Engineer: The target is a phosphocarrier protein of the HPr family, from Pseudomonadota: MDTLKYLRTTSIVNRRGLHARAAAKLASLASGFKVCITVSANGVSAPANSIMSLMLLAAGPGDVIQFEGKGAEAERVIPLLVALVESGFEEDHEGVNRHGCEYH

The starting design is this minibinder: SREELKEQVKAIMRRAGEKHGVWEAREAAKSGPDDAFLDALGPFMAEVMEEVERRFPEVPPAVMADIMLEAYNEIVAS

Computed backbone of the complex, before any changes:
């Protein structure tokens, strides 16, 4: 049986990048699925479910980040991880909600 | 050697973790990562990464990341 490899590339959009709280959100989401997802940036690879390993990627604004996994679970979870990254880890709130989530 | 490098990285991490309160915050966060622990991790990692880059610029980033993860895990396991 061919094991499908699922790859997605995106970019960090929030000002603080993949800092402790962003890494915690990513790790929490990834841990909700029985799958091993590898995250890569800046020549370093890390498991998506480890806050410390994710911080070691040192991914900042504009940095390219890649998710890789195998199997149906990876195909399901990686788009969610990409969406979290592209939302700026829900912390900058820029353009996310025009009425309810903006702050000064 | 790799083992000698790891011991030096552990020494750096122990000092930075003490300075930024990482060890105390981790101990207090028994139910999983909390705000105090996450707030300490940022400055801790920034300092450790800056110091290892300064002291060991010849070590490739991927190799250093592995060593740093091993060093951290050994510290918290002891």
């Amino acid at each position: 049986m061919d094991t499908l490899k699922y790859l997605r590339t995106t970019s960090i959009v929030n000002r603080r990048g993949l800092h402790a709280r962003a890494a915690a959100k990513l790790a929490s989401l990834a841990s909700g699925f029985k799958v091993c997802i590898t995250v890569s940036a800046n020549g370093v690879s890390a498991p998506a479910n480890s806050i410390m390993s994710l911080m070691l990627l040192a991914a900042g604004p504009g940095d390219v980040i890649q998710f890789e996994g195998k199997g149906a679970e990876a195909e399901r979870v990686i788009p969610l991880l990409v969406a979290l990254v592209e939302s700026g880890f829900e912390e900058d709130h820029e353009g996310v909600n025009r009425h309810g989530c903006e702050y000064h | 050697s790799r083992e000698e490098l790891k011991e030096q990285v552990k020494a750096i991490m122990r000092r930075a973790g003490e300075k930024h309160g990482v060890w105390e915050a981790r101990e207090a966060a028994k139910s999983g990562p909390d705000d105090a622990f996450l707030d300490a991790l940022g400055p801790f990692m920034a300092e450790v990464m800056e110091e290892v880059e300064r002291r060991f610029p010849e070590v490739p980033p991927a190799v250093m990341a592995d060593i740093m993860l091993e060093a951290y895990n050994e510290i918290v396991a002891s």

How does it sit?

Analyst: Mainly on its third and fourth helices. In the third, Asp35 and Asp39 form salt bridges with the target's Arg21, and Asp35 adds a backbone hydrogen bond. Leu38 rests against the target's Ala20, Arg21 and Ala24, Leu41 against its Met55, and Met45 across its Met52, Met55 and Leu56. In the fourth, Ala65 meets the target's Val44, Met68 its Leu56, and Leu69 and Tyr72 its Met52. From a loop, the binder's Pro33 reaches the target's Ile51. All the structures and outcomes here are computed, and none is measured.

Engineer: What does leucine in place of the binder's Asp39 do?

Analyst: Predicted affinity decreases. Leucine cannot form the salt bridge with the target's Arg21 and finds no lasting contact instead. The binder's Asp35 and Leu38 also stop packing against that arginine, so the acid may help hold it in position.

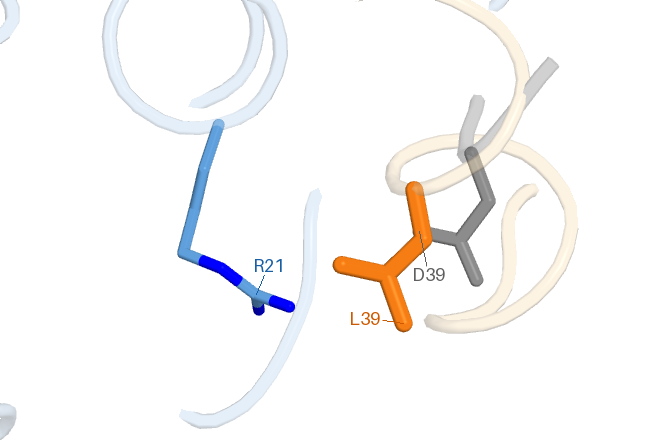
Leucine in place of Asp39 near Arg21, with the old side chain gray, the new one orange and target residues blue. These views use one predicted model apiece and draw its polar contacts as dashes; the text follows the consensus of the predictions, so the two can differ.

Engineer: And lysine in place of Leu38?

Analyst: A large predicted loss. Leucine nestled against the target's Ala20, Arg21 and Ala24, whereas this candidate cannot be placed on the target with confidence. A positive charge probably suits neither the small nonpolar alanines nor the arginine.

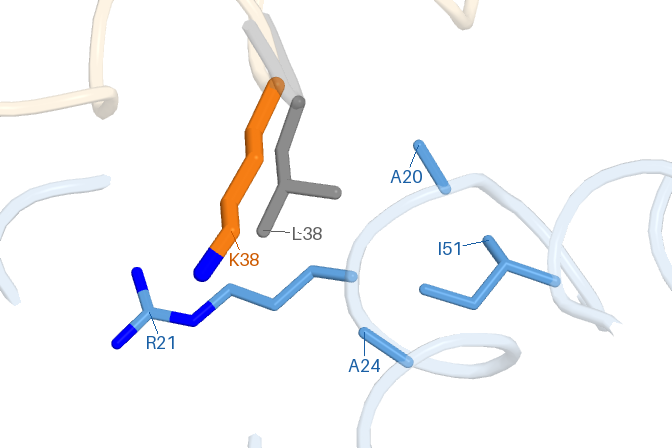
Lysine in place of Leu38, with the target's Ala20, Arg21, Ala24 and Ile51.

Engineer: What about lysine in place of Gly42, in the same helix?

Analyst: Predicted affinity falls. Glycine only grazed the target's Ala20 and Met55. Lysine brings a positive charge close to the target's Arg16, which likely repels it. The binder also loses packing from Asp35 to the target's Arg21 and from Leu69 to its Met52.

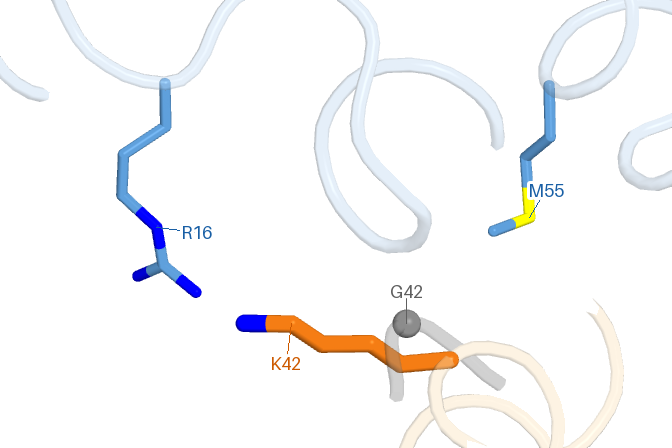
Lysine in place of Gly42, with the target's Arg16 and Met55.

Engineer: In the fourth helix, how does leucine in place of Ala62 fare?

Analyst: Predicted affinity drops sharply. Alanine just brushed the target's Gly43 and Val44, and with leucine no reliable binding arrangement emerges. There may be too little room for the larger side chain.

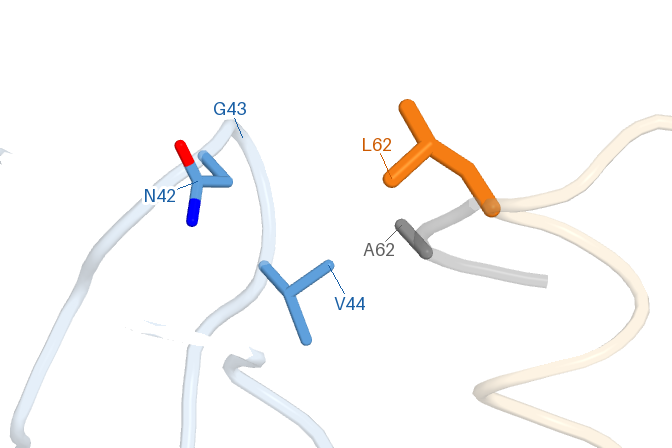
Leucine in place of Ala62, with the target's Asn42, Gly43 and Val44.

Engineer: Suppose glutamate goes in place of Asp39.

Analyst: That is a predicted loss. The charge is unchanged, but the salt bridge with the target's Arg21 dwindles to a glancing contact, and the binder's Asp35 stops packing there. The extra carbon seems to misplace the acid group.

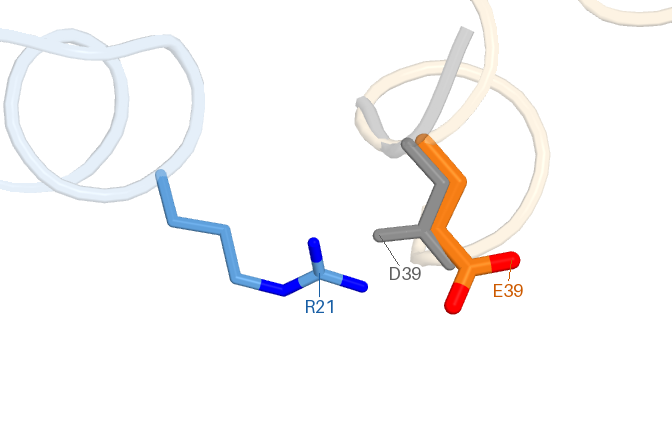
Glutamate in place of Asp39, with the target's Arg21.

Engineer: And arginine in place of Phe44?

Analyst: Predicted affinity decreases. The ring lightly touched the target's Met52, and arginine holds no contact. The binder's Leu38 also parts from the target's Ala24, and Met45 from its Leu56, suggesting that the ring helps position the third helix.

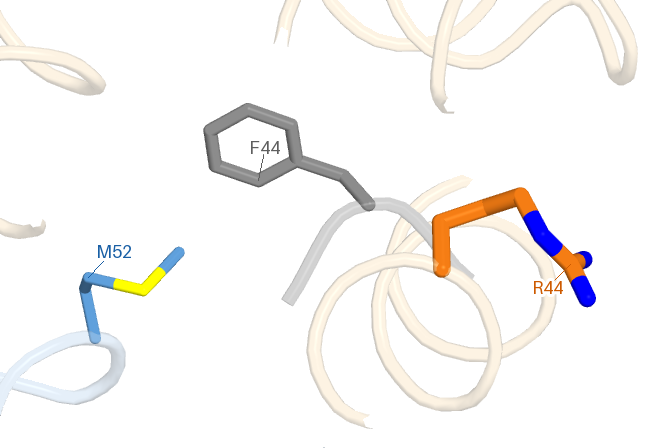
Arginine in place of Phe44, with the target's Met52.

Engineer: What comes of valine in place of Leu38?

Analyst: A predicted loss. Valine still meets the target's Ala20, Arg21 and Ala24, but packing is lost from the binder's Pro33 to the target's Ile51 and from Asp35 to its Arg21. The shorter, branched side chain may seat this end of the helix differently.

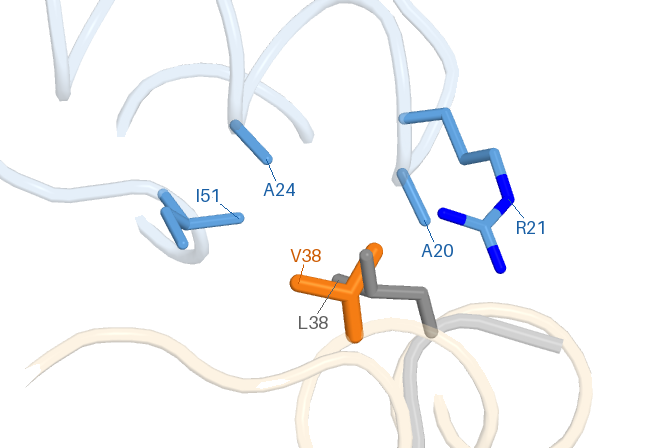
Valine in place of Leu38, with the target's Ala20, Arg21, Ala24 and Ile51.

Engineer: In the second helix, what about phenylalanine in place of Val22?

Analyst: Predicted affinity increases, and this candidate becomes the working design. Valine had no consistent contact, while the larger ring just reaches the target's Met52, a suitably nonpolar partner. However, the binder's Leu69 stops packing against that methionine, and Asp35 against the target's Arg21, so the contacts do not fully explain the gain.

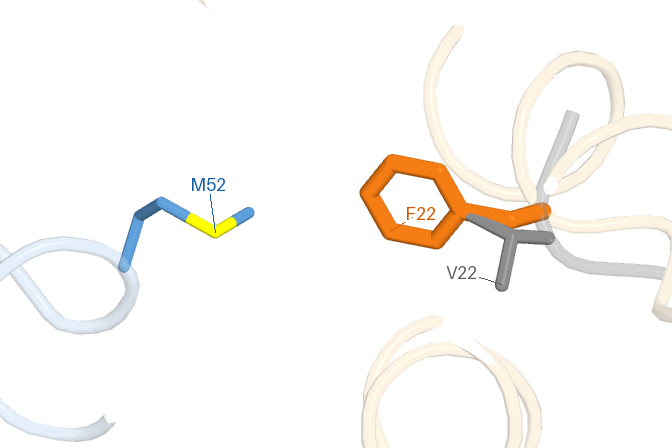
Phenylalanine in place of Val22, with the target's Met52.

Engineer: On that background, how does isoleucine in place of Leu38 compare?

Analyst: It brings a predicted loss. Isoleucine keeps leucine's contacts with the target's Ala20, Arg21 and Ala24, and the binder's Leu41 even picks up the target's Ile51. That leaves the loss unexplained, though isoleucine, like valine, branches next to the backbone and generally suits a helix less well.

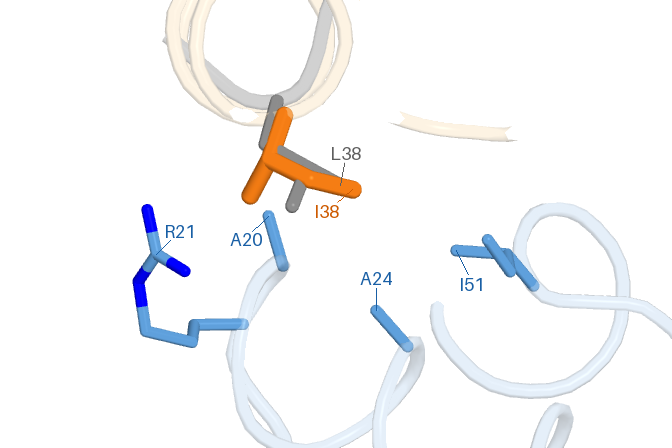
Isoleucine in place of Leu38, with the target's Ala20, Arg21, Ala24 and Ile51.

Engineer: And methionine in place of Leu38?

Analyst: Predicted affinity goes down. Methionine meets the target's Ala20 and Arg21 but misses Ala24. The binder's Leu41 leaves the target's Met52, and Ala65 shifts from the target's Val44 to its Leu56. Taken together, these replacements suggest that leucine's shape matters as well as its hydrophobicity.

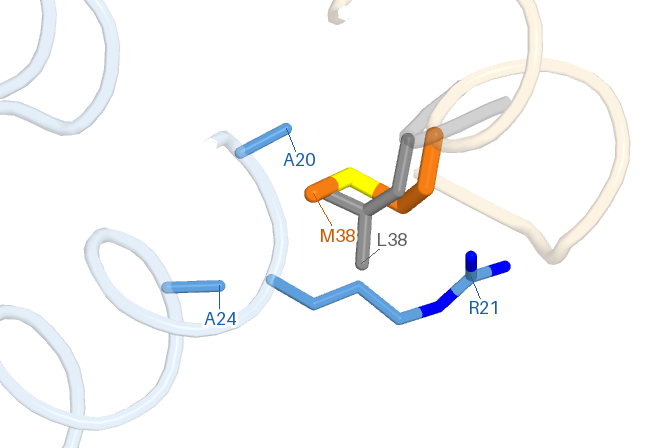
Methionine in place of Leu38, with the target's Ala20, Arg21 and Ala24.

Engineer: What does leucine in place of Ala62 do with Phe22 present?

Analyst: The predicted loss is again large. Alanine's light contact with the target's Gly43 and Val44 gives way to a complex too uncertain to interpret. The same result on both backgrounds fits a shortage of space.

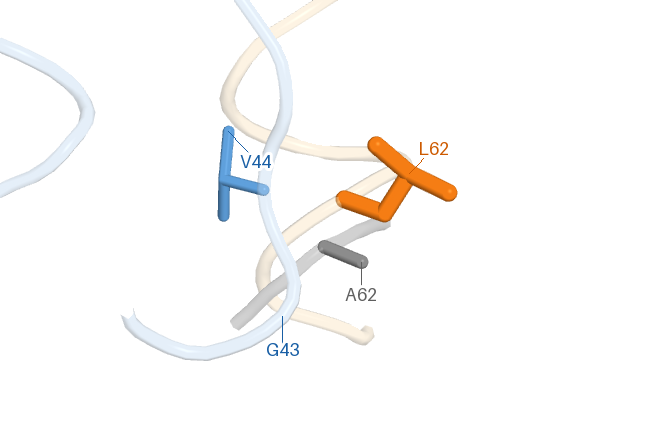
Leucine in place of Ala62, with the target's Gly43 and Val44.

Engineer: How about aspartate in place of Gly42?

Analyst: A predicted gain, so Asp42 joins Phe22 in the working design. Where glycine skimmed the target's Ala20 and Met55, aspartate forms a salt bridge with the target's Arg16, lies against Ala20 and hydrogen bonds to that alanine's backbone. Lysine here went the other way, so complementing the arginine's charge is probably what counts.

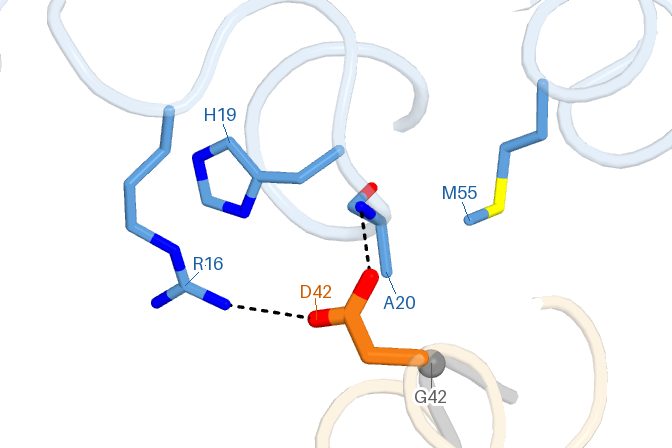
Aspartate in place of Gly42, with the target's Arg16, His19, Ala20 and Met55.

Engineer: What if a candidate combines glycine in place of Lys30, serine in place of Met64 and glutamine in place of Met68?

Analyst: Predicted affinity rises, and all three enter the working design. Positions 30, in a loop, and 64, in the fourth helix, have no stable target contact before or after. Glutamine lies against the target's Leu56 as methionine did. Elsewhere, the binder's Asp35 regains its backbone hydrogen bond with the target's Arg21, and Met49 settles against the target's Met55. The binder may sit better overall, but no single replacement can be credited.

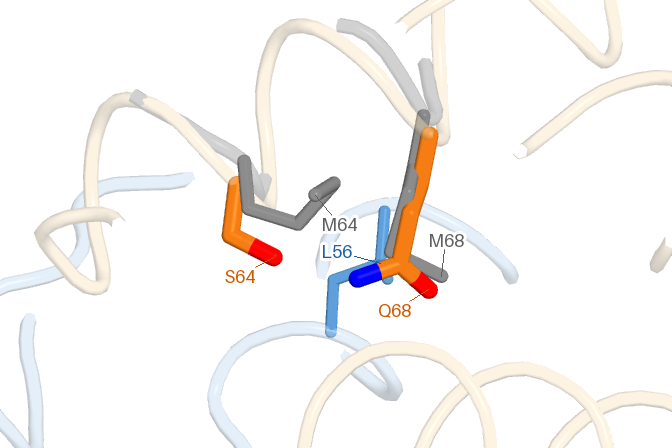
Glutamine in place of Met68 and serine in place of Met64, with the target's Leu56.

Engineer: What happens with alanine in place of Asp35?

Analyst: Predicted affinity is essentially unchanged, and the working design keeps aspartate. The salt bridge and backbone hydrogen bond with the target's Arg21 give way to a faint touch. They appear dispensable, perhaps because the binder's Asp39 still pairs with that arginine.

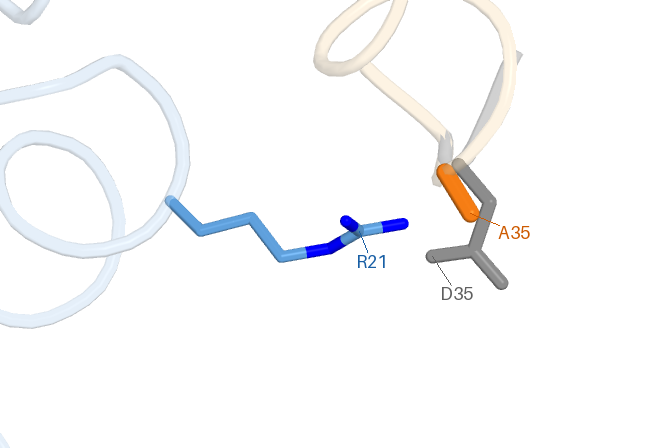
Alanine in place of Asp35, with the target's Arg21.

Engineer: And glutamate in place of Asp35, with lysine in place of Asp39 and glutamine in place of Tyr72?

Analyst: Together they give a predicted loss. Glu35 keeps a salt bridge with the target's Arg21 without the backbone hydrogen bond, Lys39 loses its bridge, and Gln72 still meets the target's Met52. The binder's Leu41 gains contact with that methionine as Leu69 loses it, and Leu38 stops packing against the arginine. Losing Asp39 is a plausible cause given the earlier candidates, but it is not isolated here.

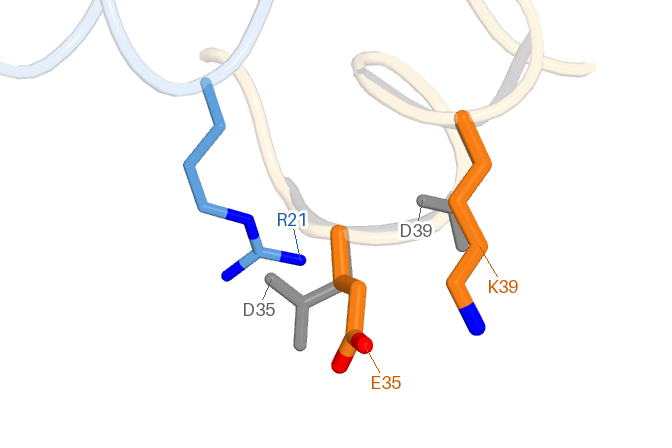
Glutamate in place of Asp35 and lysine in place of Asp39, with the target's Arg21.

Engineer: What about arginine in place of Glu51?

Analyst: Predicted affinity holds level, and the working design stays as it is. Neither side chain on this part of the third helix engages the target, which is probably why reversing the charge matters so little.

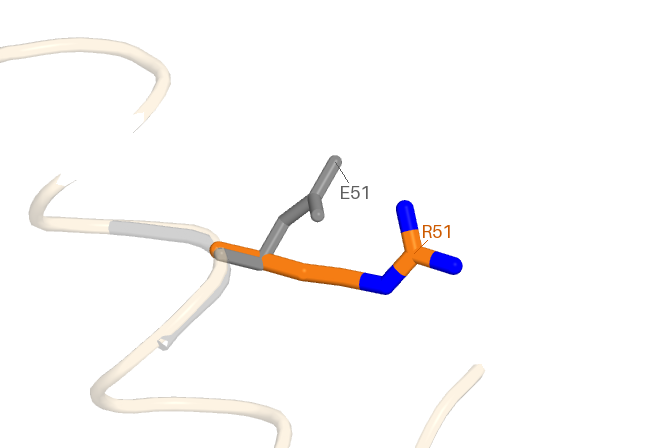
Arginine in place of Glu51, with no target residue close enough to be drawn.

Engineer: Take arginine in place of Asp39, arginine in place of Ala65 and tryptophan in place of Tyr72.

Analyst: Predicted affinity decreases steeply. Arg39 replaces a salt bridge with a like charge beside the target's Arg21, and the binder's Asp35 loses its backbone hydrogen bond there. Arg65 keeps the target's Val44, adds its Leu56 and hydrogen bonds to its Ser45 backbone. Trp72 stays against the target's Met52, and Leu69 gains its Leu56. Repulsion may outweigh the added contacts, though the three effects cannot be separated.

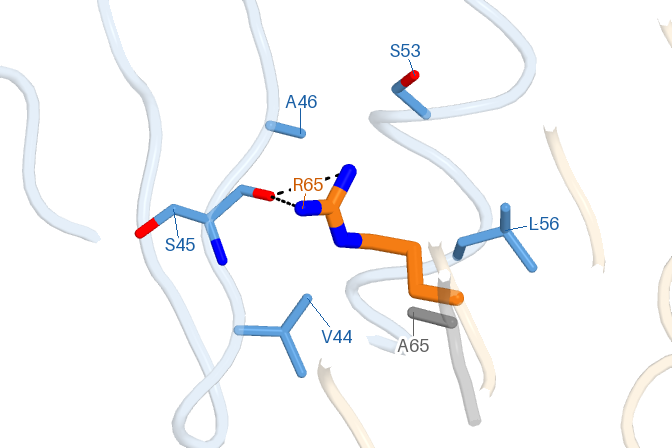
Arginine in place of Ala65, with the target's Val44, Ser45, Ala46, Ser53 and Leu56.

Engineer: And serine in place of Tyr72, on its own?

Analyst: There is no real change in predicted affinity, so the working design retains tyrosine. Serine, small as it is, still meets the target's Met52, and the ring appears to add little.

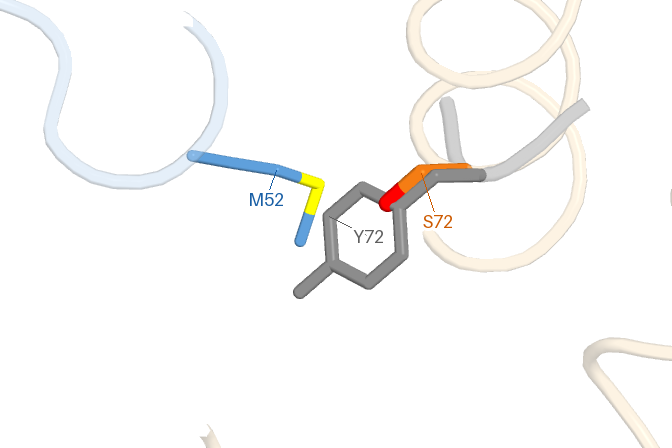
Serine in place of Tyr72, with the target's Met52.

Engineer: How does isoleucine in place of Phe44 fare?

Analyst: It produces a large predicted loss. The ring's slight touch on the target's Met52 disappears. So do the binder's contacts from Met49 to the target's Met55 and from Leu69 to its Met52, along with Asp35's backbone hydrogen bond to its Arg21. As with arginine here, the effects spread, suggesting that phenylalanine supports the binding face in a way hydrophobicity alone cannot.

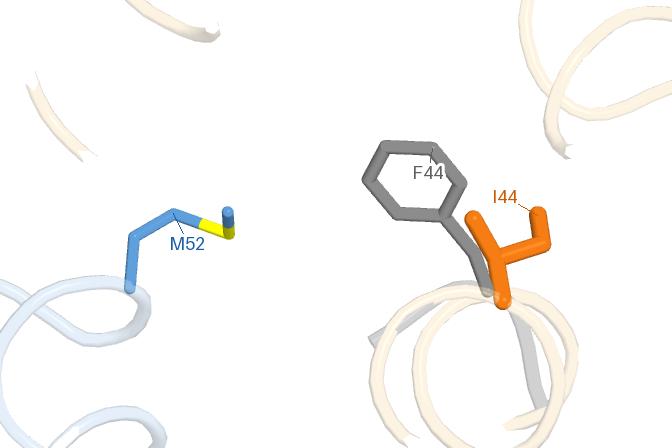
Isoleucine in place of Phe44, with the target's Met52.

Engineer: Which design comes out best overall?

Analyst: The one carrying Phe22, Gly30, Asp42, Ser64 and Gln68, with a confidently modelled interface and a large predicted gain over the start. Its sequence is: SREELKEQVKAIMRRAGEKHGFWEAREAAGSGPDDAFLDALDPFMAEVMEEVERRFPEVPPAVSADIQLEAYNEIVAS

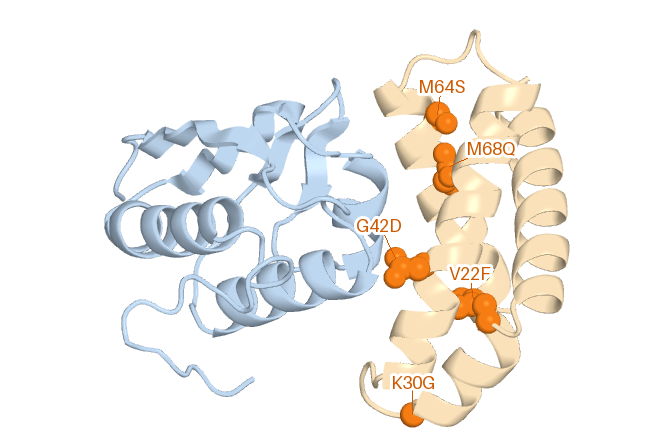
The final complex, with the target pale blue, the binder pale orange and the side chains that differ from the start as orange spheres.

Engineer: So what does this target want from a binder?

Analyst: The predictions favor acids facing its arginines: aspartate at binder position 42 for the target's Arg16, and at 39 for its Arg21, where even glutamate falls short. Leucine is preferred at 38, against the target's Ala20, Arg21 and Ala24. The binder's Leu41, Met45, Met49 and Leu69 cover the nonpolar patch formed by the target's Met52, Met55 and Leu56, although those positions were not varied. Phenylalanine is favored at 22 and 44 despite little direct contact, while 35, 51 and 72 each tolerate a very different side chain.

The predictions argue against positive charge at 38, 39 or 42, against bulk such as leucine at 62, and against giving up the ring at 44.